User: The target is a DUF423 domain-containing protein, or possibly one domain of it.

Target sequence: MDDPETVRPVSWNRAGAILAFLAVALGAFGAHKLKTLVGEEQLAWWETGVHYQMVHALALLILGQRALLCSGPDPTATRVGSLFTLGVVLFSGSLYAMSLGGPRILGAVTPLGGLAFLGGWACWALGARSQASDSAGRASDRQ

Starting binder: EEKKKKKKKKIKKFKKISTKAWVSSVVAVVRAAVDGDVDDAVRTVIRNVVEMEKAMFDMFFDD

This is the structural model for those sequences.
């Protein structure tokens, strides 16, 4: 059955599921193969990258499920989803690269990923408060 | 010898911080999904990201 509703909201659900799948696979790789190839410091960086990827993969799944409850475009969901995805690429990606022997200068990329994560969470919180405030305090709706 | 012991202690501390951040972030995200308590998730994840950035800075430059 080709249900249009499942196709549109699935983009954040799909992104979250893919990132969660990759986090599990990368975590298993770190625990088995990478553990024998790199030192404890590099392994700790790898694990941190996996952990933050998993956190935000779950957040993307939640974002996607909430989008299923909303009919129509949701610019907050797009902003949050994009920031979380960018954050995973920059934050977790730089840690993975450094764990595999990449240049230590990539440690400067990691904070940029952290900023993307923070922006996404702030954007989500402000969007949720704005909706709640509009519902609770909007007198114009009654008149 | 002492340098090696100090580095192992630093790695252990980093792992502890990372595990705490991960667990608390997962809990906060799940709670936001269940109760809509997004403010707690924002506060928790922001704190955890800042702490991880400080811990990584120490790892990169305190060696």
């Amino acid at each position: 059955m080709d249900d249009p509703e499942t196709v549109r909201p699935v983009s954040w659900n799909r992104a979250g599921a893919i990132l969660a799948f990759l986090a599990v696979a990368l975590g298993a790789f770190g625990a088995h193969k990478l553990k024998t190839l790199v030192g404890e410091e590099q392994l700790a960086w790898w694990e941190t990258g996996v952990h933050y990827q998993m956190v935000h993969a779950l957040a993307l799944l939640i974002l996607g499920q909430r989008a299923l409850l909303c009919s129509g475009p949701d610019p907050t969901a797009t902003r949050v989803g994009s920031l979380f995805t960018l954050g995973v690429v920059l934050f977790s990606g730089s840690l993975y690269a450094m764990s595999l022997g990449g240049p230590r200068i990539l440690g400067a990329v990691t904070p940029l990923g952290g900023l993307a994560f923070l922006g996404g969470w702030a954007c989500w919180a402000l969007g949720a408060r704005s909706q709640a405030s509009d519902s609770a305090g909007r007198a114009s709706d009654r008149q | 010898e002492e340098k090696k012991k100090k580095k192992k202690k630093k790695i252990k501390k980093f792992k502890k911080i990372s595990t705490k951040a991960w667990v608390s972030s997962v809990v906060a995200v799940v709670r936001a999904a269940v109760d809509g308590d997004v403010d707690d998730a924002v506060r928790t994840v922001i704190r955890n990201v800042v702490e991880m950035e400080k811990a990584m800075f120490d790892m990169f430059f305190d060696d």

What is the site like?

Expert: It is a largely hydrophobic face of the target's helices, running from W45 past V55 to W121, with some polar and charged residues. The binder lays two helices across it. All structures and outcomes here come from computed predictions, not from measurements of affinity.

User: How does the binder swap W22F fare?

Expert: It is predicted to bind better than the start. On the binder's first helix, W22 packs against target H51, while F22 also reaches M54 and V55. The smaller ring probably settles more easily into this patch. This becomes the best design so far, the base and comparison for further variants.

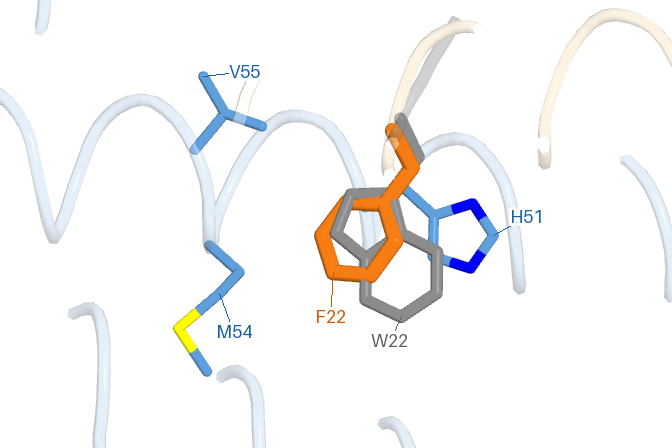
W22F beside target H51, M54 and V55, with the old side chain gray, the new one orange and target residues blue. Each close-up shows one of several predicted models, with close polar atoms joined by dashes; the discussion ignores those that don't recur across predictions.

User: What about T19V+E53A?

Expert: Computed binding goes down sharply, and no reliable pose emerges. Binder T19 only grazes target H51, but E53, on the second helix, hydrogen-bonds to the backbone of target G114. Alanine's side chain cannot do that, which may explain the loss, though T19V could contribute.

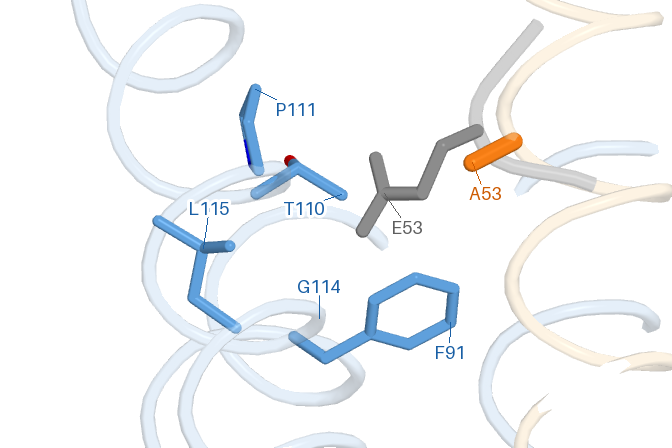
E53A overlaid on the earlier pose, near target T110, P111 and G114.

User: And M56Y?

Expert: The prediction is about level. Binder M56 rests on target F91, L95 and T110. Tyrosine instead lies against G107, T110 and P111, hydrogen-bonding to T110 and the G107 backbone. The polar gains seem to offset lost hydrophobic packing, and M56 stays.

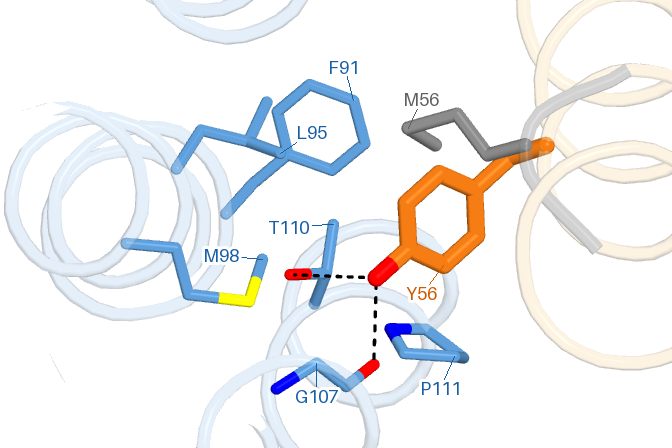
M56Y among target F91, L95, G107, T110 and P111.

User: What does F14N+S25L do?

Expert: The calculation strongly disfavors it and cannot place the binder with confidence. In the best design so far, F14 covers target A44, W45 and T48, and S25 sits against target V55. Asparagine may be too polar for the first spot, or leucine too bulky for the second.

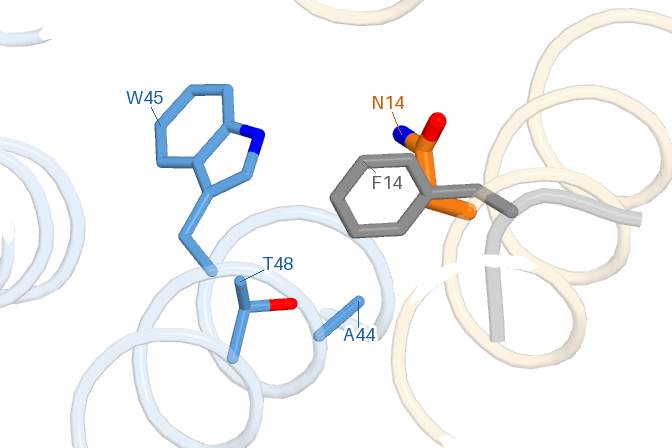
F14N beside target A44, W45 and T48.

User: How about A33I+N48I?

Expert: It comes out far behind in the prediction, with no dependable pose. Binder A33 touches target I62, where isoleucine might crowd the fit. Binder N48 has a backbone hydrogen bond with target Y52, and a branched side chain might disturb that geometry. Either swap could be responsible.

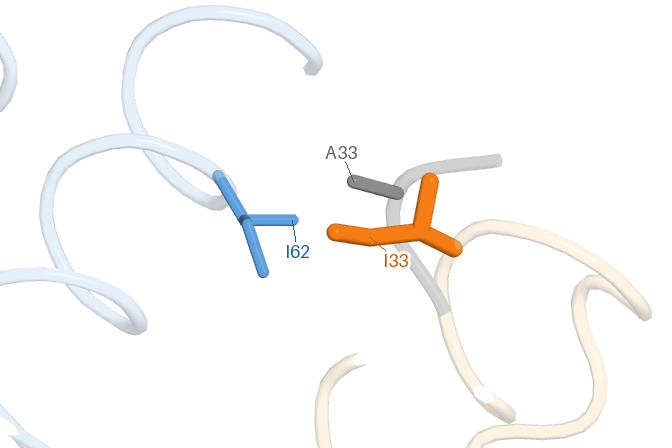
A33I next to target I62.

User: And K8V+F60Y?

Expert: This variant is predicted to bind worse. Binder K8 merely brushes target E40, and valine makes no lasting contact. F60 nestles among target W45, L95, M98 and G107, whereas tyrosine keeps only W45 and M98. Its hydroxyl may suit this nonpolar pocket poorly.

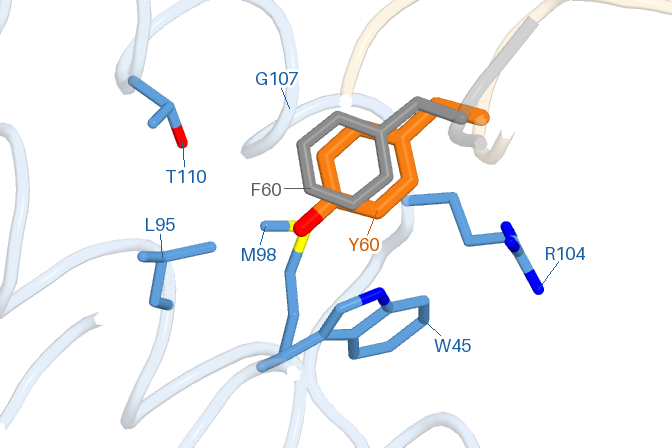
F60Y with target W45, L95, M98 and G107.

User: What happens with S18Y+V38I?

Expert: Computed binding falls steeply, and the pose becomes uncertain. Binder S18 hydrogen-bonds to target T48 and H51, and a tyrosine ring may not fit there. V38 leans on target W124, and isoleucine is the milder change, but this pair cannot separate the two.

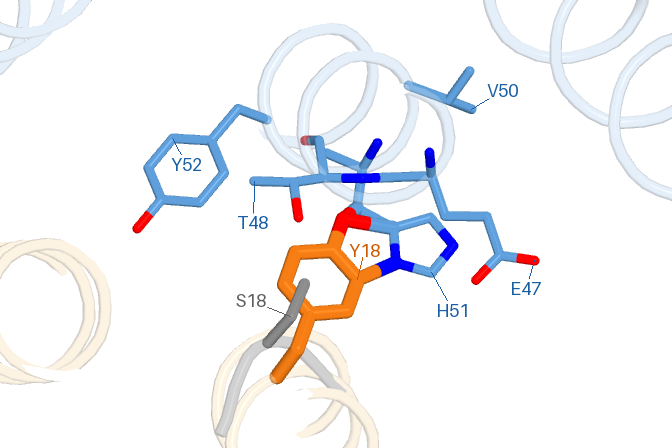
S18Y near target E47, T48, H51 and Y52.

User: What about V26I+N48D?

Expert: The calculation shows no real preference. Binder I26 adds target V55 to valine's contact with L58, while binder F22 loses target M54, perhaps an even trade. D48 preserves the backbone hydrogen bond with target Y52. Neither swap is kept.

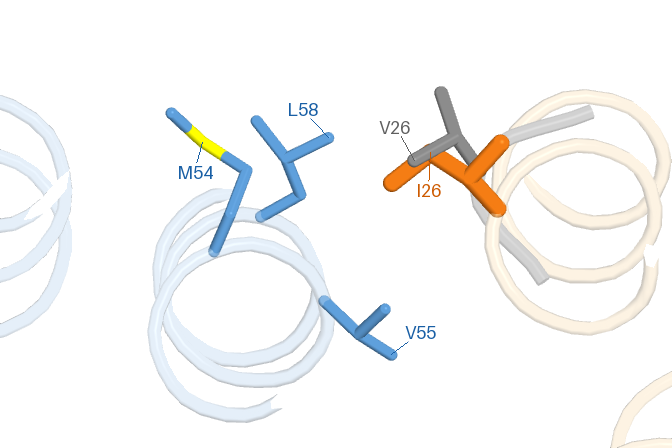
V26I beside target M54, V55 and L58.

User: And F22D+F60L?

Expert: It is predicted to bind much worse, with no trustworthy pose. Aspartate puts a charge where binder F22 meets target H51, M54 and V55, and leucine offers less surface to the pocket by target W45 and M98. Losing both rings probably strips packing from both helices.

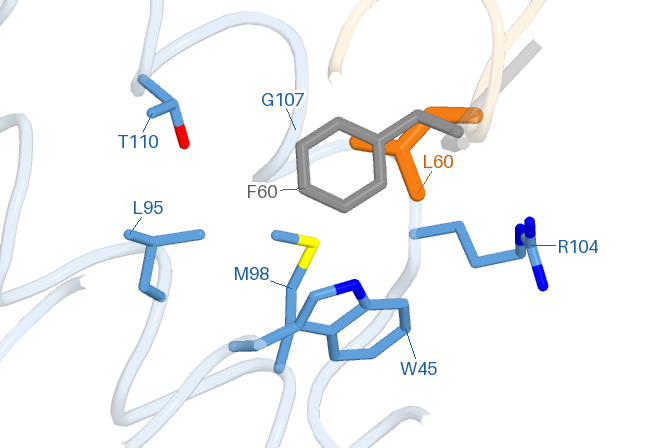
F60L with target W45, L95, M98 and G107.

User: How does F14M+V38I do?

Expert: It comes out ahead in the prediction, and both swaps carry forward. Binder M14 holds target W45 and T48 but gives up A44, and I38 stays on target W124. Elsewhere, binder S18 gains packing on target T48 and a backbone hydrogen bond with H51, while binder G36 gains one with target R66. The binder may be seating better overall. Since V38I is tolerated here, S18Y looks the likelier cause of the earlier drop.

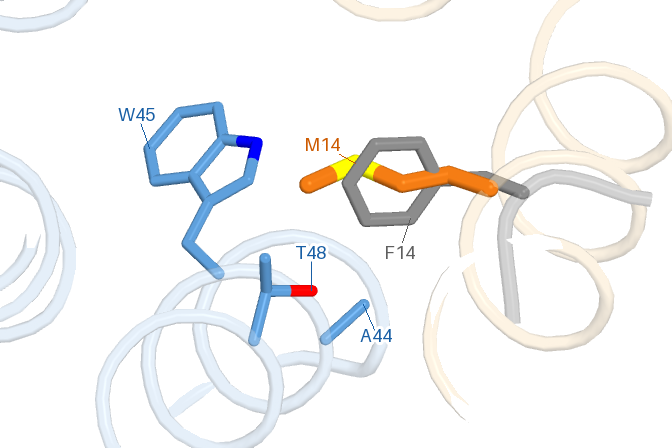
F14M beside target A44, W45 and T48.

User: What about K7R+E53Y?

Expert: The calculation disfavors it heavily. Binder R7 retains the salt bridge to target E41. Y53 packs against target F91, T110, P111 and G114 and hydrogen-bonds to the backbone there. Binder G36 loses target R66 and binder V49 loses target F117, but the contacts do not explain so large a fall.

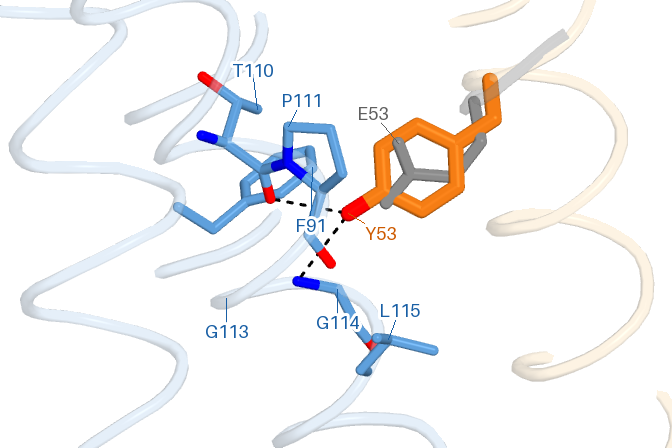
E53Y among target F91, T110, P111 and G114.

User: And S25N+V49T?

Expert: Computed binding goes down. Binder N25 still touches target V55. V49 lies among target Y52, G114, F117 and L118, and threonine hydrogen-bonds to Y52 but lets go of G114 and F117. Binder N48 also loses its bond with Y52, and S18 some contacts, although K15 gains a salt bridge to target E40. A hydroxyl may be a poor substitute for a methyl in this hydrophobic spot.

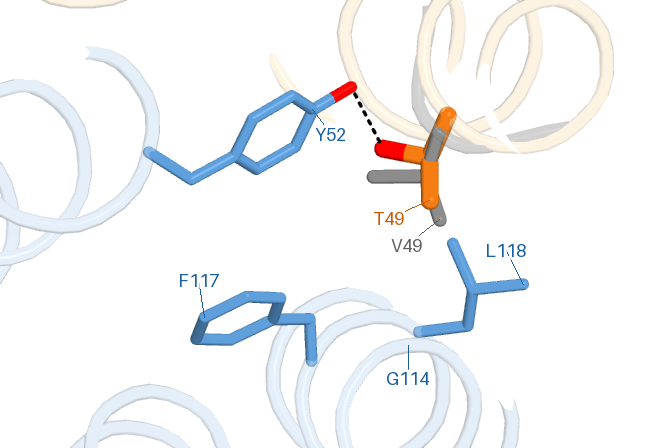
V49T with target Y52, G114, F117 and L118.

User: What does S18D+V29L do?

Expert: It is favored by the calculation and becomes the best design so far. Binder D18 keeps side-chain hydrogen bonds to target T48 and H51 and now packs on both. L29 keeps target I62 and exchanges L58 and W121 for V55 and A59. A compact acceptor and a longer hydrophobic side chain each plausibly suit their surroundings, so the credit cannot be divided.

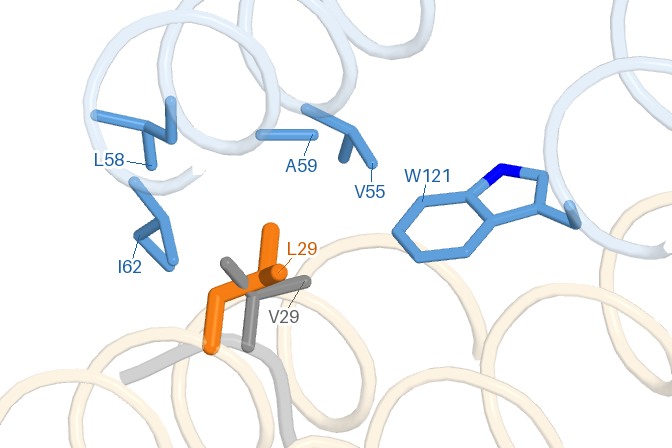
V29L among target V55, L58, A59, I62 and W121.

User: How about V45I+F61H?

Expert: Computed binding is essentially unchanged, so neither is adopted. Binder I45 meets target V55 and W121 just as valine does. F61 hardly reaches target G107, and histidine finds no stable partner. Binder M59 and F60 lose target W45 and L95, respectively, at little apparent cost.

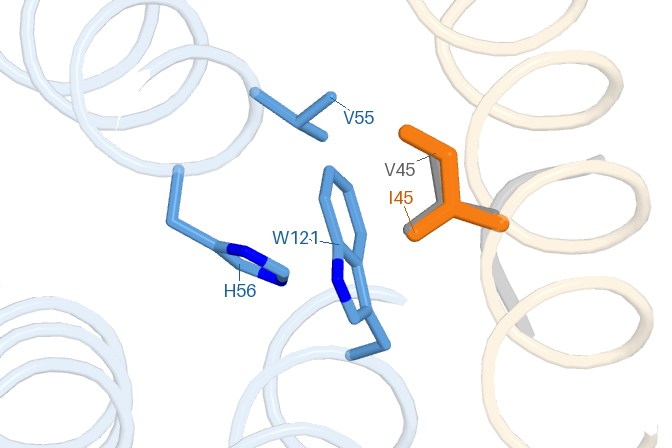
V45I beside target V55, H56 and W121.

User: And I38T+V45A?

Expert: It falls far behind in the prediction, without a credible pose. Threonine makes the binder's contact with target W124 smaller and more polar, while alanine shortens the side chain between target V55 and W121. Together they probably remove too much hydrophobic packing.

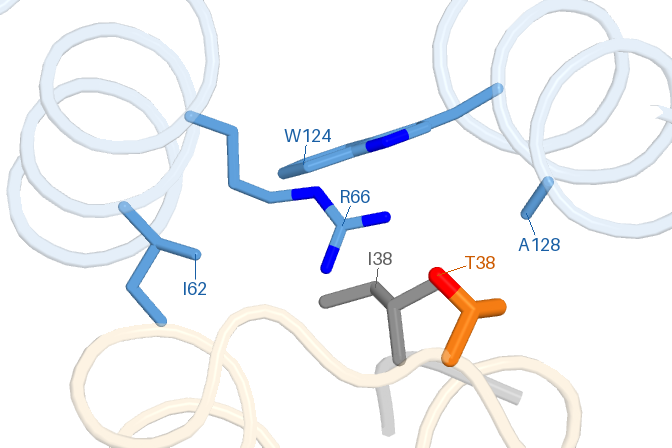
I38T overlaid on the earlier pose, near target I62, R66, W124 and A128.

User: What about L29I+E53Y?

Expert: It is predicted to bind worse. Binder I29 exchanges target A59 for L58 and W121. Y53 packs on target P111 and G114 as glutamate does, and bonds to the P111 and L115 backbone. However, binder V45, V50 and M59 lose target V55, L118 and W45, respectively. Both variants with Y53 shed contacts elsewhere, hinting that its bulk shifts the second helix.

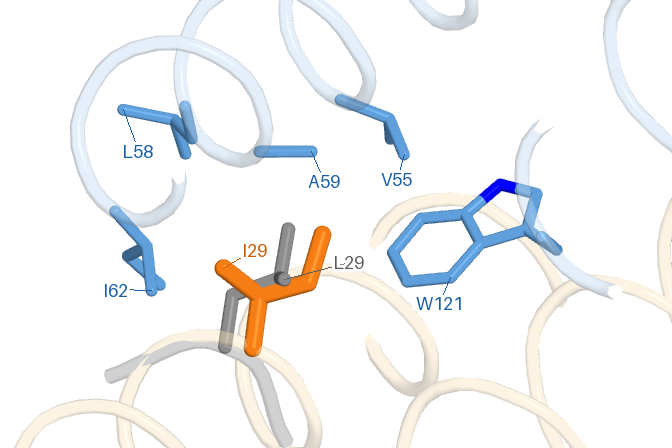
L29I among target V55, L58, A59, I62 and W121.

User: And L29Q+F60W?

Expert: Computed binding drops a long way, leaving no clear pose. Glutamine brings a polar amide to target V55, A59 and I62, and tryptophan may overfill the pocket by target W45 and M98. Either could be costly.

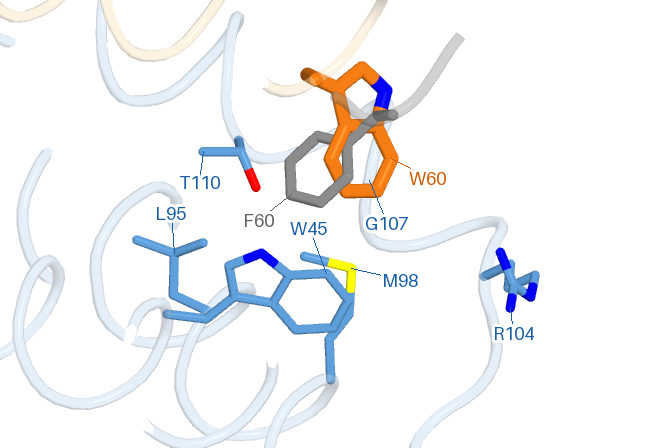
F60W with target W45, L95, M98 and G107.

User: What happens with L29Q+E53A?

Expert: The calculation strongly disfavors it, and the pose is unresolved. Besides making binder position 29 polar, it removes the glutamate that packs on target P111 and G114 and bonds to the L115 backbone. Each swap also appears in another large loss, so both are suspect, though neither is tested alone.

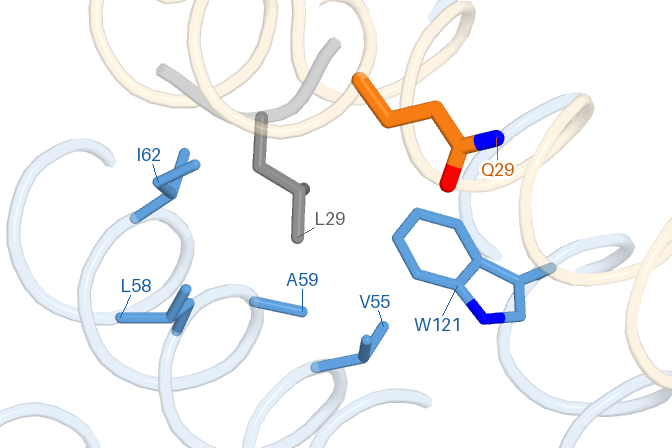
L29Q overlaid on the earlier pose, among target V55, A59 and I62.

User: How does V42A+F61E fare?

Expert: Computed binding goes up, and both swaps are kept. Binder A42 retains target W121 but loses A125, and E61 has no persistent contact. Binder L29 gains target L58 and W121, and I38 gains R66, while V26, G36 and E53 lose contacts. Alanine may let the helices settle differently around W121, but the contacts leave the cause open.

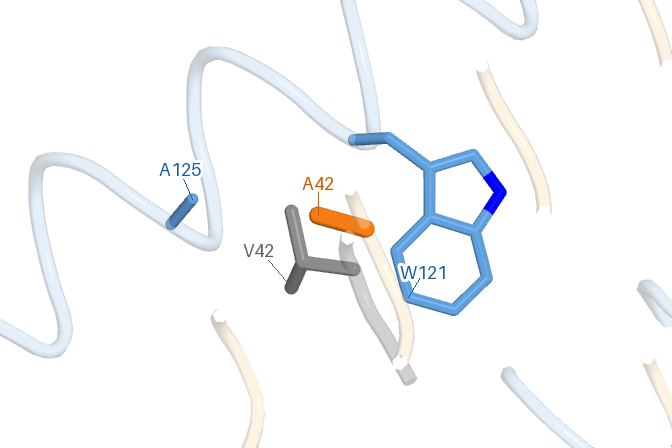
V42A beside target W121 and A125.

User: Which design is best overall?

Expert: The one carrying F14M+S18D+W22F+V29L+V38I+V42A+F61E. It has a confidently modelled interface and is predicted to bind far better than the start.

Final binder: EEKKKKKKKKIKKMKKIDTKAFVSSVVALVRAAVDGDIDDAARTVIRNVVEMEKAMFDMFEDD

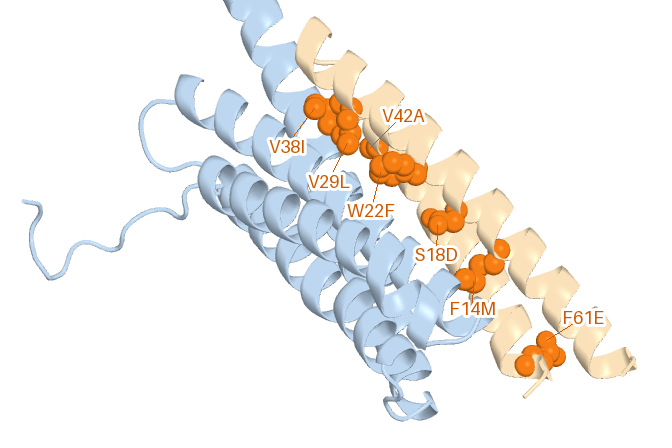
The final complex, with the target pale blue, the binder pale orange and side chains that differ from the start as orange spheres.

User: So what does this target want from a binder?

Expert: The predictions favor hydrophobic packing along both helices. On the binder's first helix, that means M14 on target W45, F22 on H51, M54 and V55, and L29 between V55, I62 and W121. Binder position 18 suits a compact hydrogen-bonding residue facing target T48 and H51, and positions 25 and 33 seem best left small.

On the second helix, they favor I38 against target W124, valine or isoleucine at 45 by W121, V49 by F117 and L118, E53 by P111, and F60 by W45 and M98. Alanine suffices at binder position 42, and 56 accepts methionine or tyrosine. Binder K7, K15, D39 and D63 add modelled salt bridges to target E41, E40, R129 and R104, respectively.

The calculation disfavors variants with polar side chains at binder positions 14, 22, 29, 38 or 49, tyrosine at 18, alanine at 45, or the tested replacements for E53 and F60. These all come from paired swaps, so each individual lesson is an inference.